Scientist: The target is 40S ribosomal protein S12: MSDVEEVPQEVQEVEQTEAAPAAKGAMSIEDALQEVLKKALIHDGLARGLRECAKALDRRQAHLCVLVETCNEPEYLKLIEALCNEHKIDLLKVSDPKTLGTWAGLCKIDREGNPRKVVGCSCVVVKDYGEESEGLNVLLEYFKSR

The starting minibinder is: NEEEEAAEDAENGDEIVKYVSPELEQRLREIARRLAARYGDFSEEEVRLMARIGIFVIRVEIRERGGMTRAEAFRSFRRLMRMFLDPDYDQQEQ

The predicted pose of the binder on its target:
């Protein structure tokens, strides 16, 4: 009785423990950014728009800057790029101001669950990441590898 | 207003500036104060900050382009200042 039960130790199942392989489909940079911005938003750690972002960059409060590269104001792009370069702030460029505005919480949600009155946003700064996340780790590795 | 800006752009406007001289910096700070007064919402400290950042950007532009015309510098700086001074600039729908 007891001999049979001792033999079937769960050892063989333990050795088949899935090594933590890379998460399936390592999170894309865009997915990582969305998660990081959501966490920062909840923690009240975002600056949104030119004035808030420029102040945060100048005051060295920024950890990450997100800039819409399709902005039709060259001086806007130059301003943000110059501040990030001066203060050595990591800069991500995205293409759609409405998407960035949604991720930064500049919208209302209707009864159907659809965003309404989305305010386009050309620049967002993360002053405080809030809680650690897989997305943050992905972004930090991305900037190291550059 | 448009007449003031045209006069500024005509003031040696074709001159190529290769750095922000003390004279140019003073003119840019005067422009910042004039523009800020139209909005009425800014302290002198805020105006100095915005002007400092704007002048920094003009210096970078000059360096990257190897120079720019004085008129281009004025137009670029006024555009930068207006982006700072308009409270709804970045949060209006495109």
């Amino acid at each position: 009785m007891s001999d049979v039960e001792e033999v079937p130790q769960e050892v063989q199942e333990v050795e088949q423990t899935e090594a933590a392989p890379a998460a399936k489909g390592a999170m894309s940079i865009e997915d990582a950014l969305q998660e990081v911005l959501k966490k920062a938003l909840i923690h009240d750690g975002l600056a949104r728009g030119l004035r808030e972002c420029a102040k945060a960059l100048d005051r060295r409060q920024a950890h990450l800057c997100v800039l819409v590269e399709t902005c039709n104001e060259p001086e806007y792009l130059k301003l943000i790029e110059a501040l990030c370069n001066e203060h050595k702030i990591d800069l991500l460029k995205v293409s759609d101001p409405k998407t960035l505005g949604t991720w930064a919480g500049l919208c209302k949600i209707d009864r159907e669950g659809n965003p309404r009155k989305v305010v386009g946003c050309s620049c967002v700064v993360v002053k405080d990441y809030g809680e650690e996340s897989e997305g943050l780790n992905v972004l930090l590795e991305y900037f190291k590898s550059r | 207003n448009e007449e003031e800006e045209a006069a500024e752009d005509a003031e040696n406007g074709d001159e190529i500036v290769k750095y922000v001289s003390p004279e140019l910096e003073q003119r840019l700070r005067e422009i910042a104060r004039r523009l800020a007064a139209r909005y009425g919402d800014f302290s002198e400290e805020e105006v100095r900050l915005m002007a400092r950042i704007g002048i920094f950007v003009i210096r970078v532009e000059i360096r990257e382009r190897g120079g720019m015309t004085r008129a281009e510098a004025f137009r670029s700086f006024r555009r930068l200042m207006r982006m700072f001074l308009d409270p709804d600039y970045d949060q209006q729908e495109q």

Where do they meet?

Colleague: The binder's third and fourth helices and nearby loops cover a hydrophobic patch formed by the target's Leu50, Ala54, Leu79, Ala82 and Leu83. Target Arg51, Lys55 and Asp58 line one side, and Glu73, Glu75, Tyr76 and Lys78 another. Every structure and binding outcome here comes from computation rather than experiment.

Scientist: With the starting design as baseline, take M83F+D90Y. Binder Met83 touches target Leu50, Glu75 and Tyr76, while binder Asp90 hydrogen-bonds to that tyrosine and the Leu50 backbone. Does the modelled complex tighten or loosen?

Colleague: It loosens, and the binder cannot be placed reliably. Two aromatic rings may crowd this corner, but neither mutation can be blamed alone.

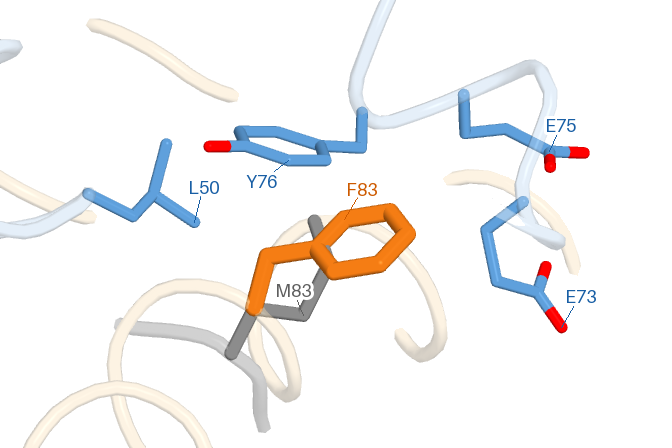
M83F near target Leu50, Glu73, Glu75 and Tyr76, with the old side chain gray, the new one orange and target residues blue. These views use one predicted model apiece and draw its polar contacts as dashes; the text goes by what most predictions agree on, which may be fewer bonds.

Scientist: Binder Ser76, in the fourth helix, has no consistent target partner. Does S76D bring stronger predicted binding?

Colleague: No, predicted binding weakens greatly, with no dependable arrangement to inspect. The new carboxylate may repel nearby target Glu75.

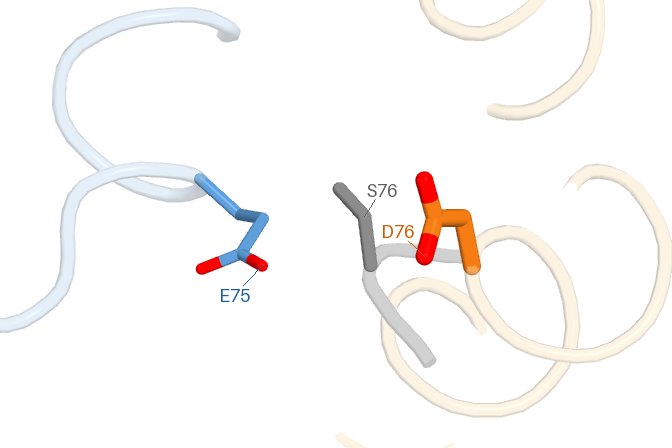
S76D beside target Glu75.

Scientist: Binder Val60, in the third helix, only grazes target Ala82. Is V60L tolerated without loss of predicted affinity?

Colleague: No, the predicted loss is large and the docking uncertain. There may be too little room for a longer side chain.

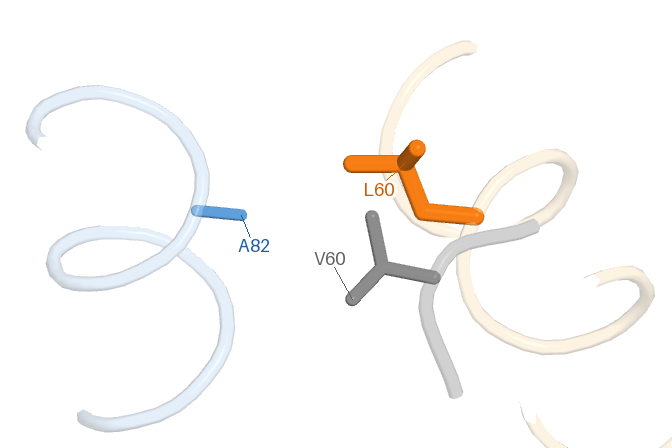
V60L opposite target Ala82.

Scientist: F84M+D90E changes the binder's hydrogen-bonding aspartate and its Phe84, which lies against target Leu50, Arg51, Ala54 and Leu79. Is the modelled complex tighter or looser?

Colleague: Neither; it is about unchanged, so the baseline stays. Met84 keeps the Leu79 contact and a backbone hydrogen bond to Arg51. Glu90 loses the aspartate's hydrogen bonds, while binder Glu61 reaches target Lys78. The tie could conceal opposing effects.

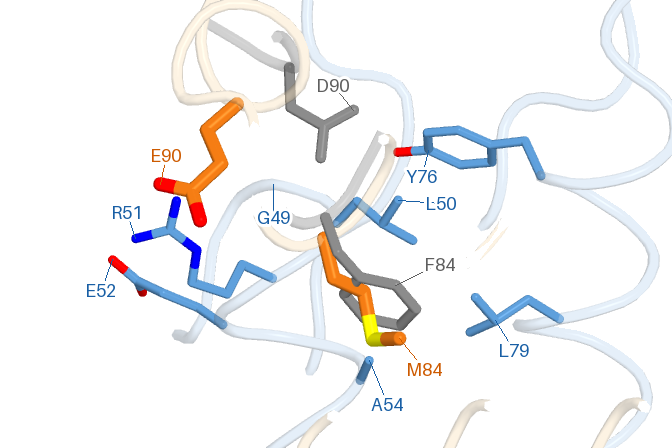
F84M+D90E among target Leu50, Arg51, Ala54, Tyr76 and Leu79.

Scientist: S76R+L80V alters binder Ser76 and Leu80, which rests on target Glu75 and Leu79. Is binding expected to beat the baseline?

Colleague: No, it is predicted to be far weaker, with no trustworthy placement. Valine may not reach the patch, or arginine may be too bulky.

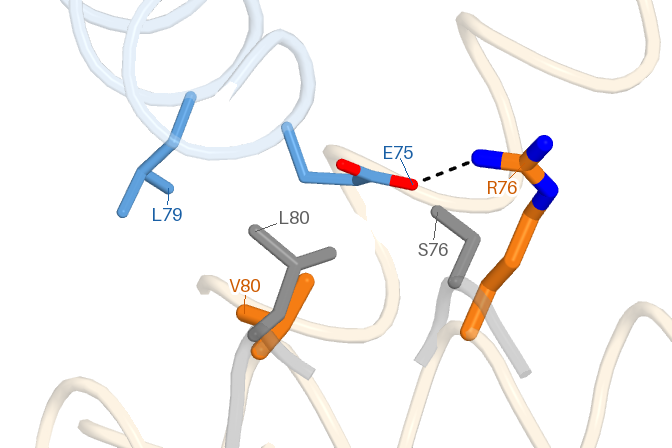
S76R+L80V facing target Glu75 and Leu79.

Scientist: Is M83I tolerated where the binder's methionine meets target Leu50, Glu75 and Tyr76?

Colleague: Yes, with predicted affinity about unchanged, so it is not carried forward. Isoleucine keeps those partners and adds target Glu73, and binder Gln91 meets target Val119. A similarly sized hydrophobic residue apparently serves as well.

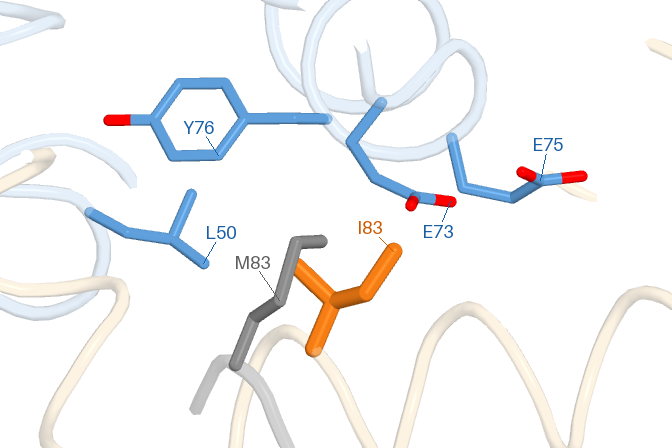
M83I among target Leu50, Glu73, Glu75 and Tyr76.

Scientist: In the binder's third helix, Phe56 covers target Ala82 and Glu86, and Val57 touches target Leu79. Does F56A+V57A tighten or loosen the modelled complex?

Colleague: It loosens it greatly, leaving no clear binding geometry. Two alanines probably bury too little hydrophobic surface, though their shares are unknown.

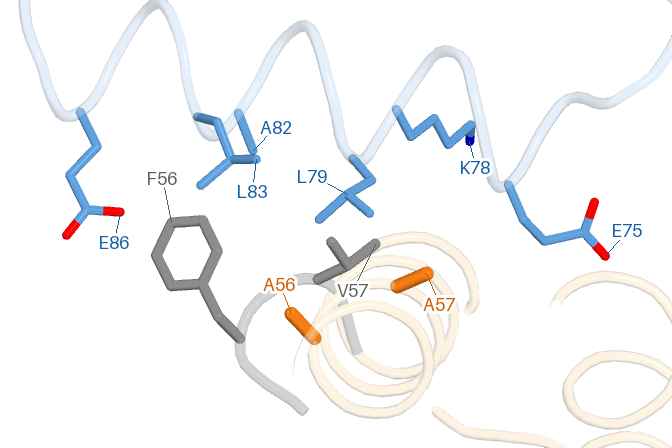
F56A+V57A across from target Leu79, Ala82, Leu83 and Glu86.

Scientist: L80F enlarges the binder leucine that meets target Glu75 and Leu79. Does stronger binding result?

Colleague: No, predicted binding weakens. Phenylalanine keeps both partners and binder Gln91 gains target Val119, so the contacts don't explain it. Perhaps the rigid ring fits less comfortably.

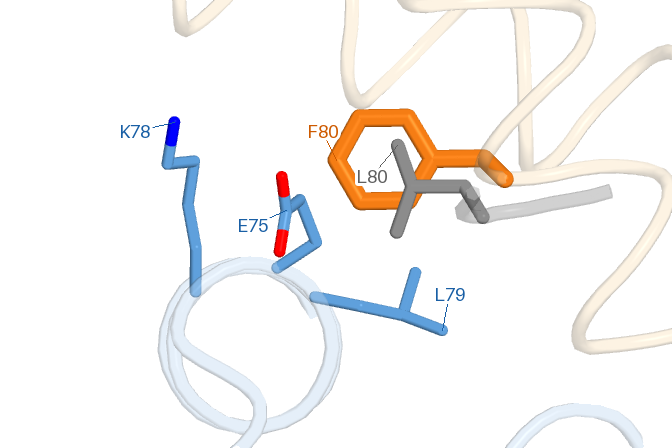
L80F beside target Glu75, Lys78 and Leu79.

Scientist: M83R puts a charge where the binder's methionine touches target Leu50, Glu75 and Tyr76. Is that tolerated?

Colleague: No, predicted affinity falls steeply, and the mutant has no reliable placement. Despite the acidic neighbors, burying a charge against Leu50 is probably costly.

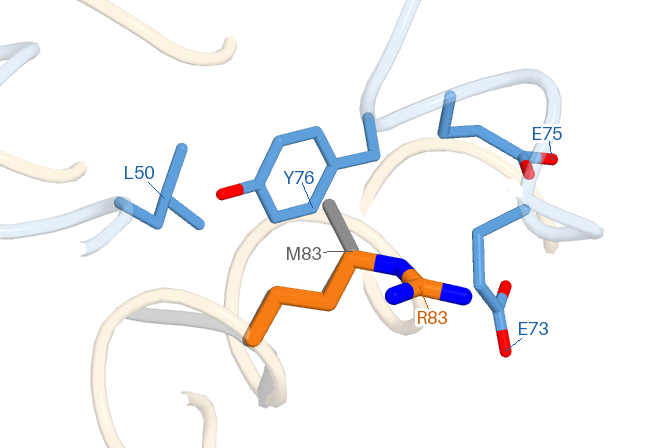
M83R, laid onto the baseline's pose, near target Leu50, Glu73, Glu75 and Tyr76.

Scientist: Binder Leu49 lies along target Lys55. Which way does L49K move the modelled complex?

Colleague: It becomes much looser, and its geometry uncertain. Leucine can cover the hydrocarbon stem of Lys55, whereas another lysine probably repels its charged tip.

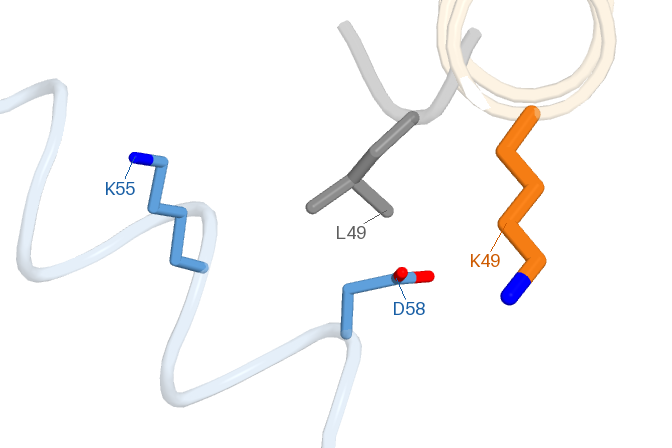
L49K next to target Lys55 and Asp58.

Scientist: F56L+V57L puts leucines at the binder positions touching target Ala82, Glu86 and Leu79. Does it strengthen binding?

Colleague: No, predicted binding weakens. Leu56 shifts to target Leu83 and Leu57 to target Glu75. That glutamate loses binder Met83 and sits near the like charge of binder Glu61. Shape seems to matter as well as hydrophobicity.

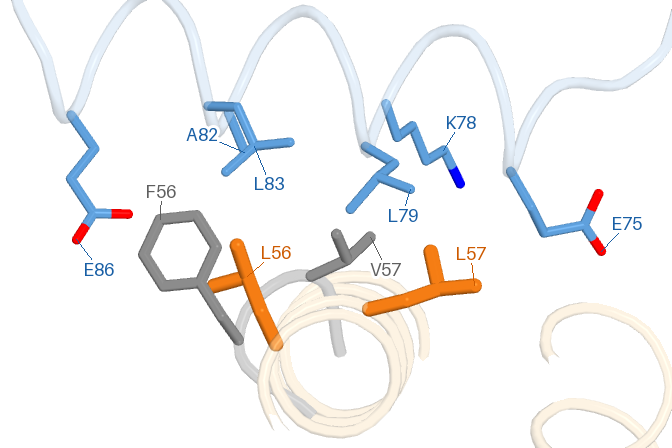
F56L+V57L facing target Glu75, Leu79, Ala82, Leu83 and Glu86.

Scientist: Binder Phe84 sits on the hydrophobic patch, and its loop neighbor Pro87 just brushes target Arg51. Is F84E+P87D tolerated?

Colleague: No, much of the predicted affinity is lost, and no convincing complex emerges. A carboxylate on the patch is a likely cost, though losing proline could also unsettle the loop.

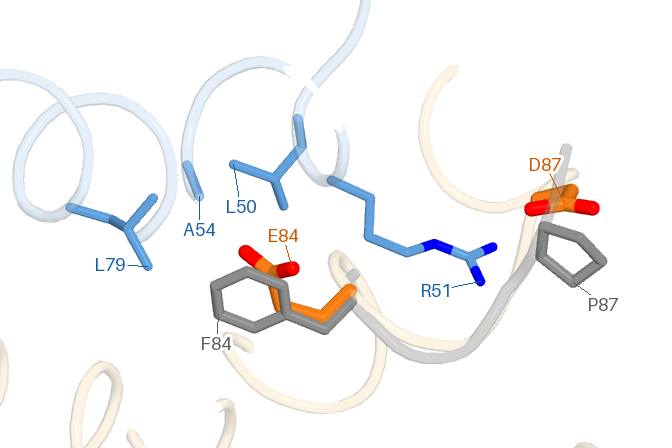
F84E+P87D, laid onto the baseline's pose, near target Leu50, Arg51, Ala54 and Leu79.

Scientist: F84M alone replaces the binder ring touching target Leu50, Arg51, Ala54 and Leu79. Does the modelled complex tighten or loosen?

Colleague: It tightens greatly, and this mutant becomes the baseline. Met84 touches only Leu79, while binder Val60 settles against target Ala82 and binder Gln94 meets target Lys98. A flexible side chain may let the helices seat better. The earlier tie suggests that D90E cancels this benefit.

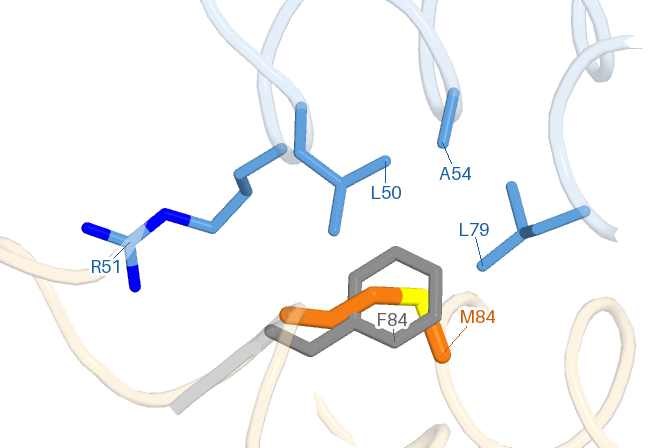
F84M among target Leu50, Arg51, Ala54 and Leu79.

Scientist: Binder Asp90 touches target Gly49 and hydrogen-bonds to target Tyr76 and the Leu50 backbone. Does D90M bind more strongly than the new baseline?

Colleague: No, predicted binding weakens. Met90 merely touches Tyr76, which loses its contact with binder Tyr89. The hydrogen bonds probably help hold this loop in place.

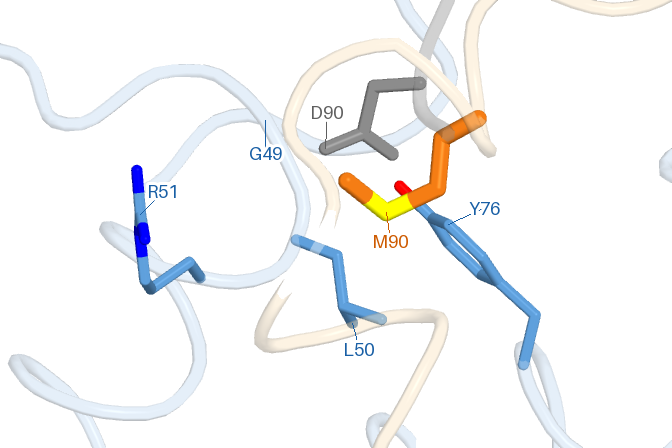
D90M near target Gly49, Leu50, Arg51 and Tyr76.

Scientist: Binder Glu61, in the third helix, makes no lasting target contact. Is E61M tolerated?

Colleague: Yes, and predicted affinity even improves greatly, so it joins F84M in the baseline. Met61 lies against target Lys78, plausibly along its hydrocarbon stem. Removing a negative charge near target Glu75 may also help.

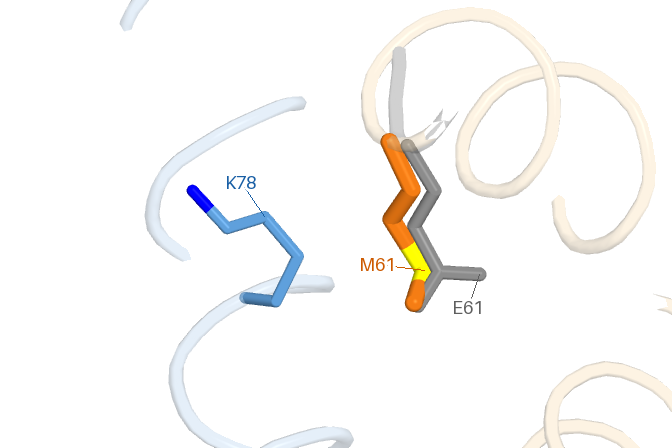
E61M beside target Lys78.

Scientist: L80A trims the binder leucine resting on target Glu75 and Leu79. Is the modelled complex tighter or looser?

Colleague: Far looser, with no well-defined docking. Alanine probably leaves a cavity. Since phenylalanine also fares worse, leucine's size seems to suit this space.

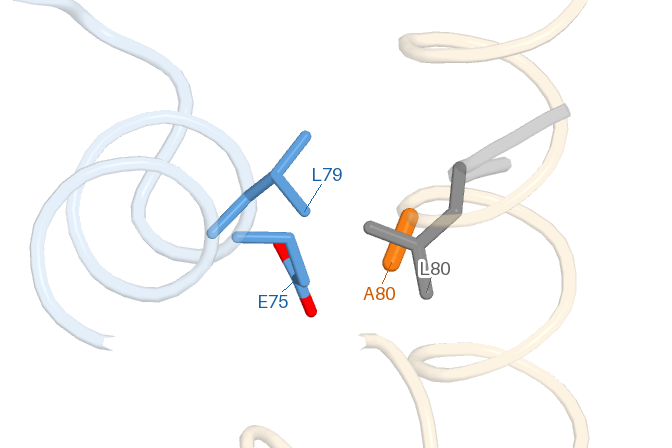
L80A opposite target Glu75 and Leu79.

Scientist: Binder Arg79 forms salt bridges with target Glu73 and Glu75. Does R79K bring stronger binding?

Colleague: No, predicted binding roughly matches the baseline, which stays. Lysine keeps both bridges, suggesting that the positive charge is what matters.

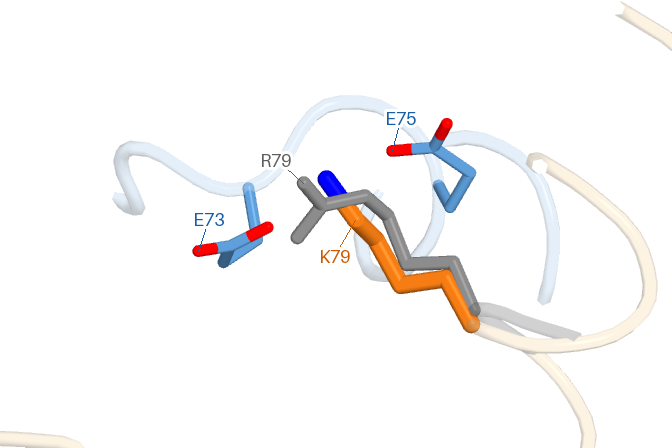
R79K with target Glu73 and Glu75.

Scientist: Binder Phe42, in a loop, leans on target Arg51, and binder Leu49 now touches target Lys55 and Asp58. Is F42Q+L49W tolerated?

Colleague: Yes, and predicted affinity improves, so both enter the baseline. Gln42 hydrogen-bonds to Arg51, while Trp49 covers target Ala54 and Lys55 and hydrogen-bonds to Asp58. Arg51 gains a salt bridge with binder Glu46 and contact with binder Met50, but loses a backbone hydrogen bond with binder Leu85. Binder Ile53 also leaves Ala54. Tryptophan's broad ring and NH may suit this partly polar edge, but neither mutation is isolated.

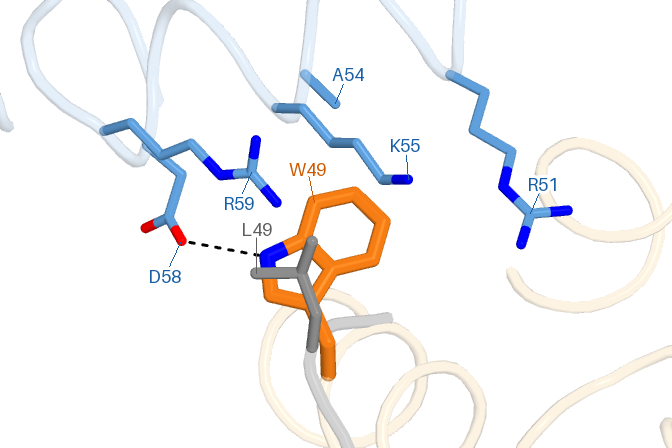
L49W near target Arg51, Ala54, Lys55, Asp58 and Arg59.

Scientist: Binder Tyr89 touches target Tyr76, and binder Asp90 hydrogen-bonds to target Leu50 and Tyr76. Does Y89R+D90S tighten or loosen the modelled complex?

Colleague: Neither appreciably, so the baseline stays. Arg89 forms a salt bridge with target Glu73, and Ser90 bonds to Leu50 backbone to backbone. Binder Glu64 replaces Met61 against target Lys78, while binder Met83 and Met84 lose target Leu50 and Leu79, respectively. Gains and losses seem to balance.

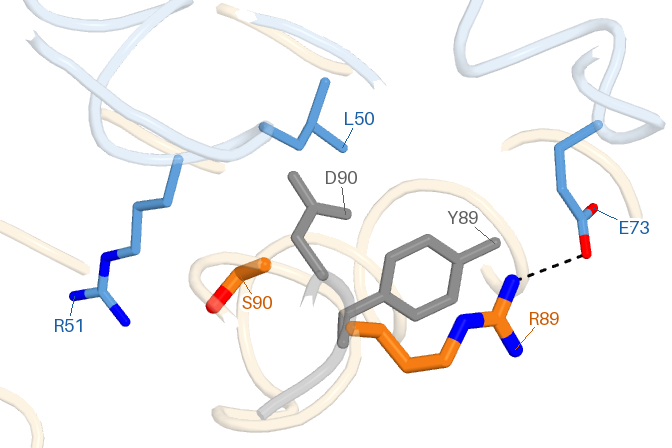
Y89R+D90S, with the old binder laid onto the new pose, near target Leu50, Arg51 and Glu73.

Scientist: Which design ranks best overall?

Colleague: F42Q+L49W+E61M+F84M, with a confidently modelled interface and far stronger predicted binding than the start: NEEEEAAEDAENGDEIVKYVSPELEQRLREIARRLAARYGDQSEEEVRWMARIGIFVIRVMIRERGGMTRAEAFRSFRRLMRMMLDPDYDQQEQ

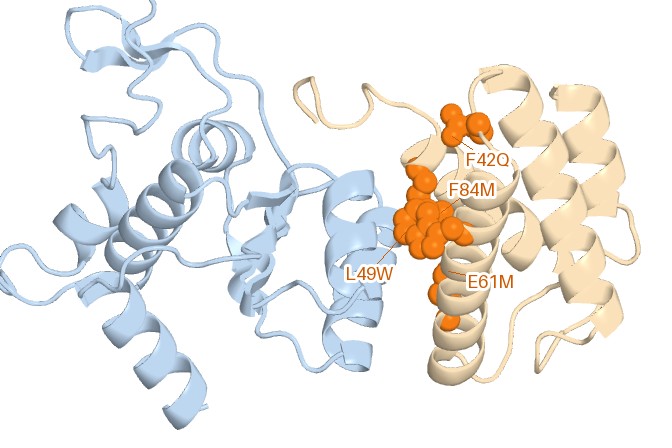
The whole final complex, with the target pale blue, the binder pale orange and side chains that differ from the start as orange spheres.

Scientist: What does this target want from a binder?

Colleague: The predictions favor a closely fitted hydrophobic center: binder Ile53, Val57, Leu80 and Met84 around target Leu79, and binder Phe56 and Val60 over target Ala82. The clearest gains come from flexible methionines at binder positions 84 and 61, while position 83 accepts methionine or isoleucine.

At the rim, they favor complementary polar groups. Binder position 79 takes arginine or lysine opposite target Glu73 and Glu75, and binder Gln42 and Trp49 together suit the edge around target Arg51 and Asp58. Binder position 90 seems to need a hydrogen bond to the target's Leu50 backbone.

They disfavor charges in the hydrophobic center, like charges facing target Lys55 or Glu75, enlarging binder Val60, and resizing binder Leu80 or the Phe56 and Val57 pair.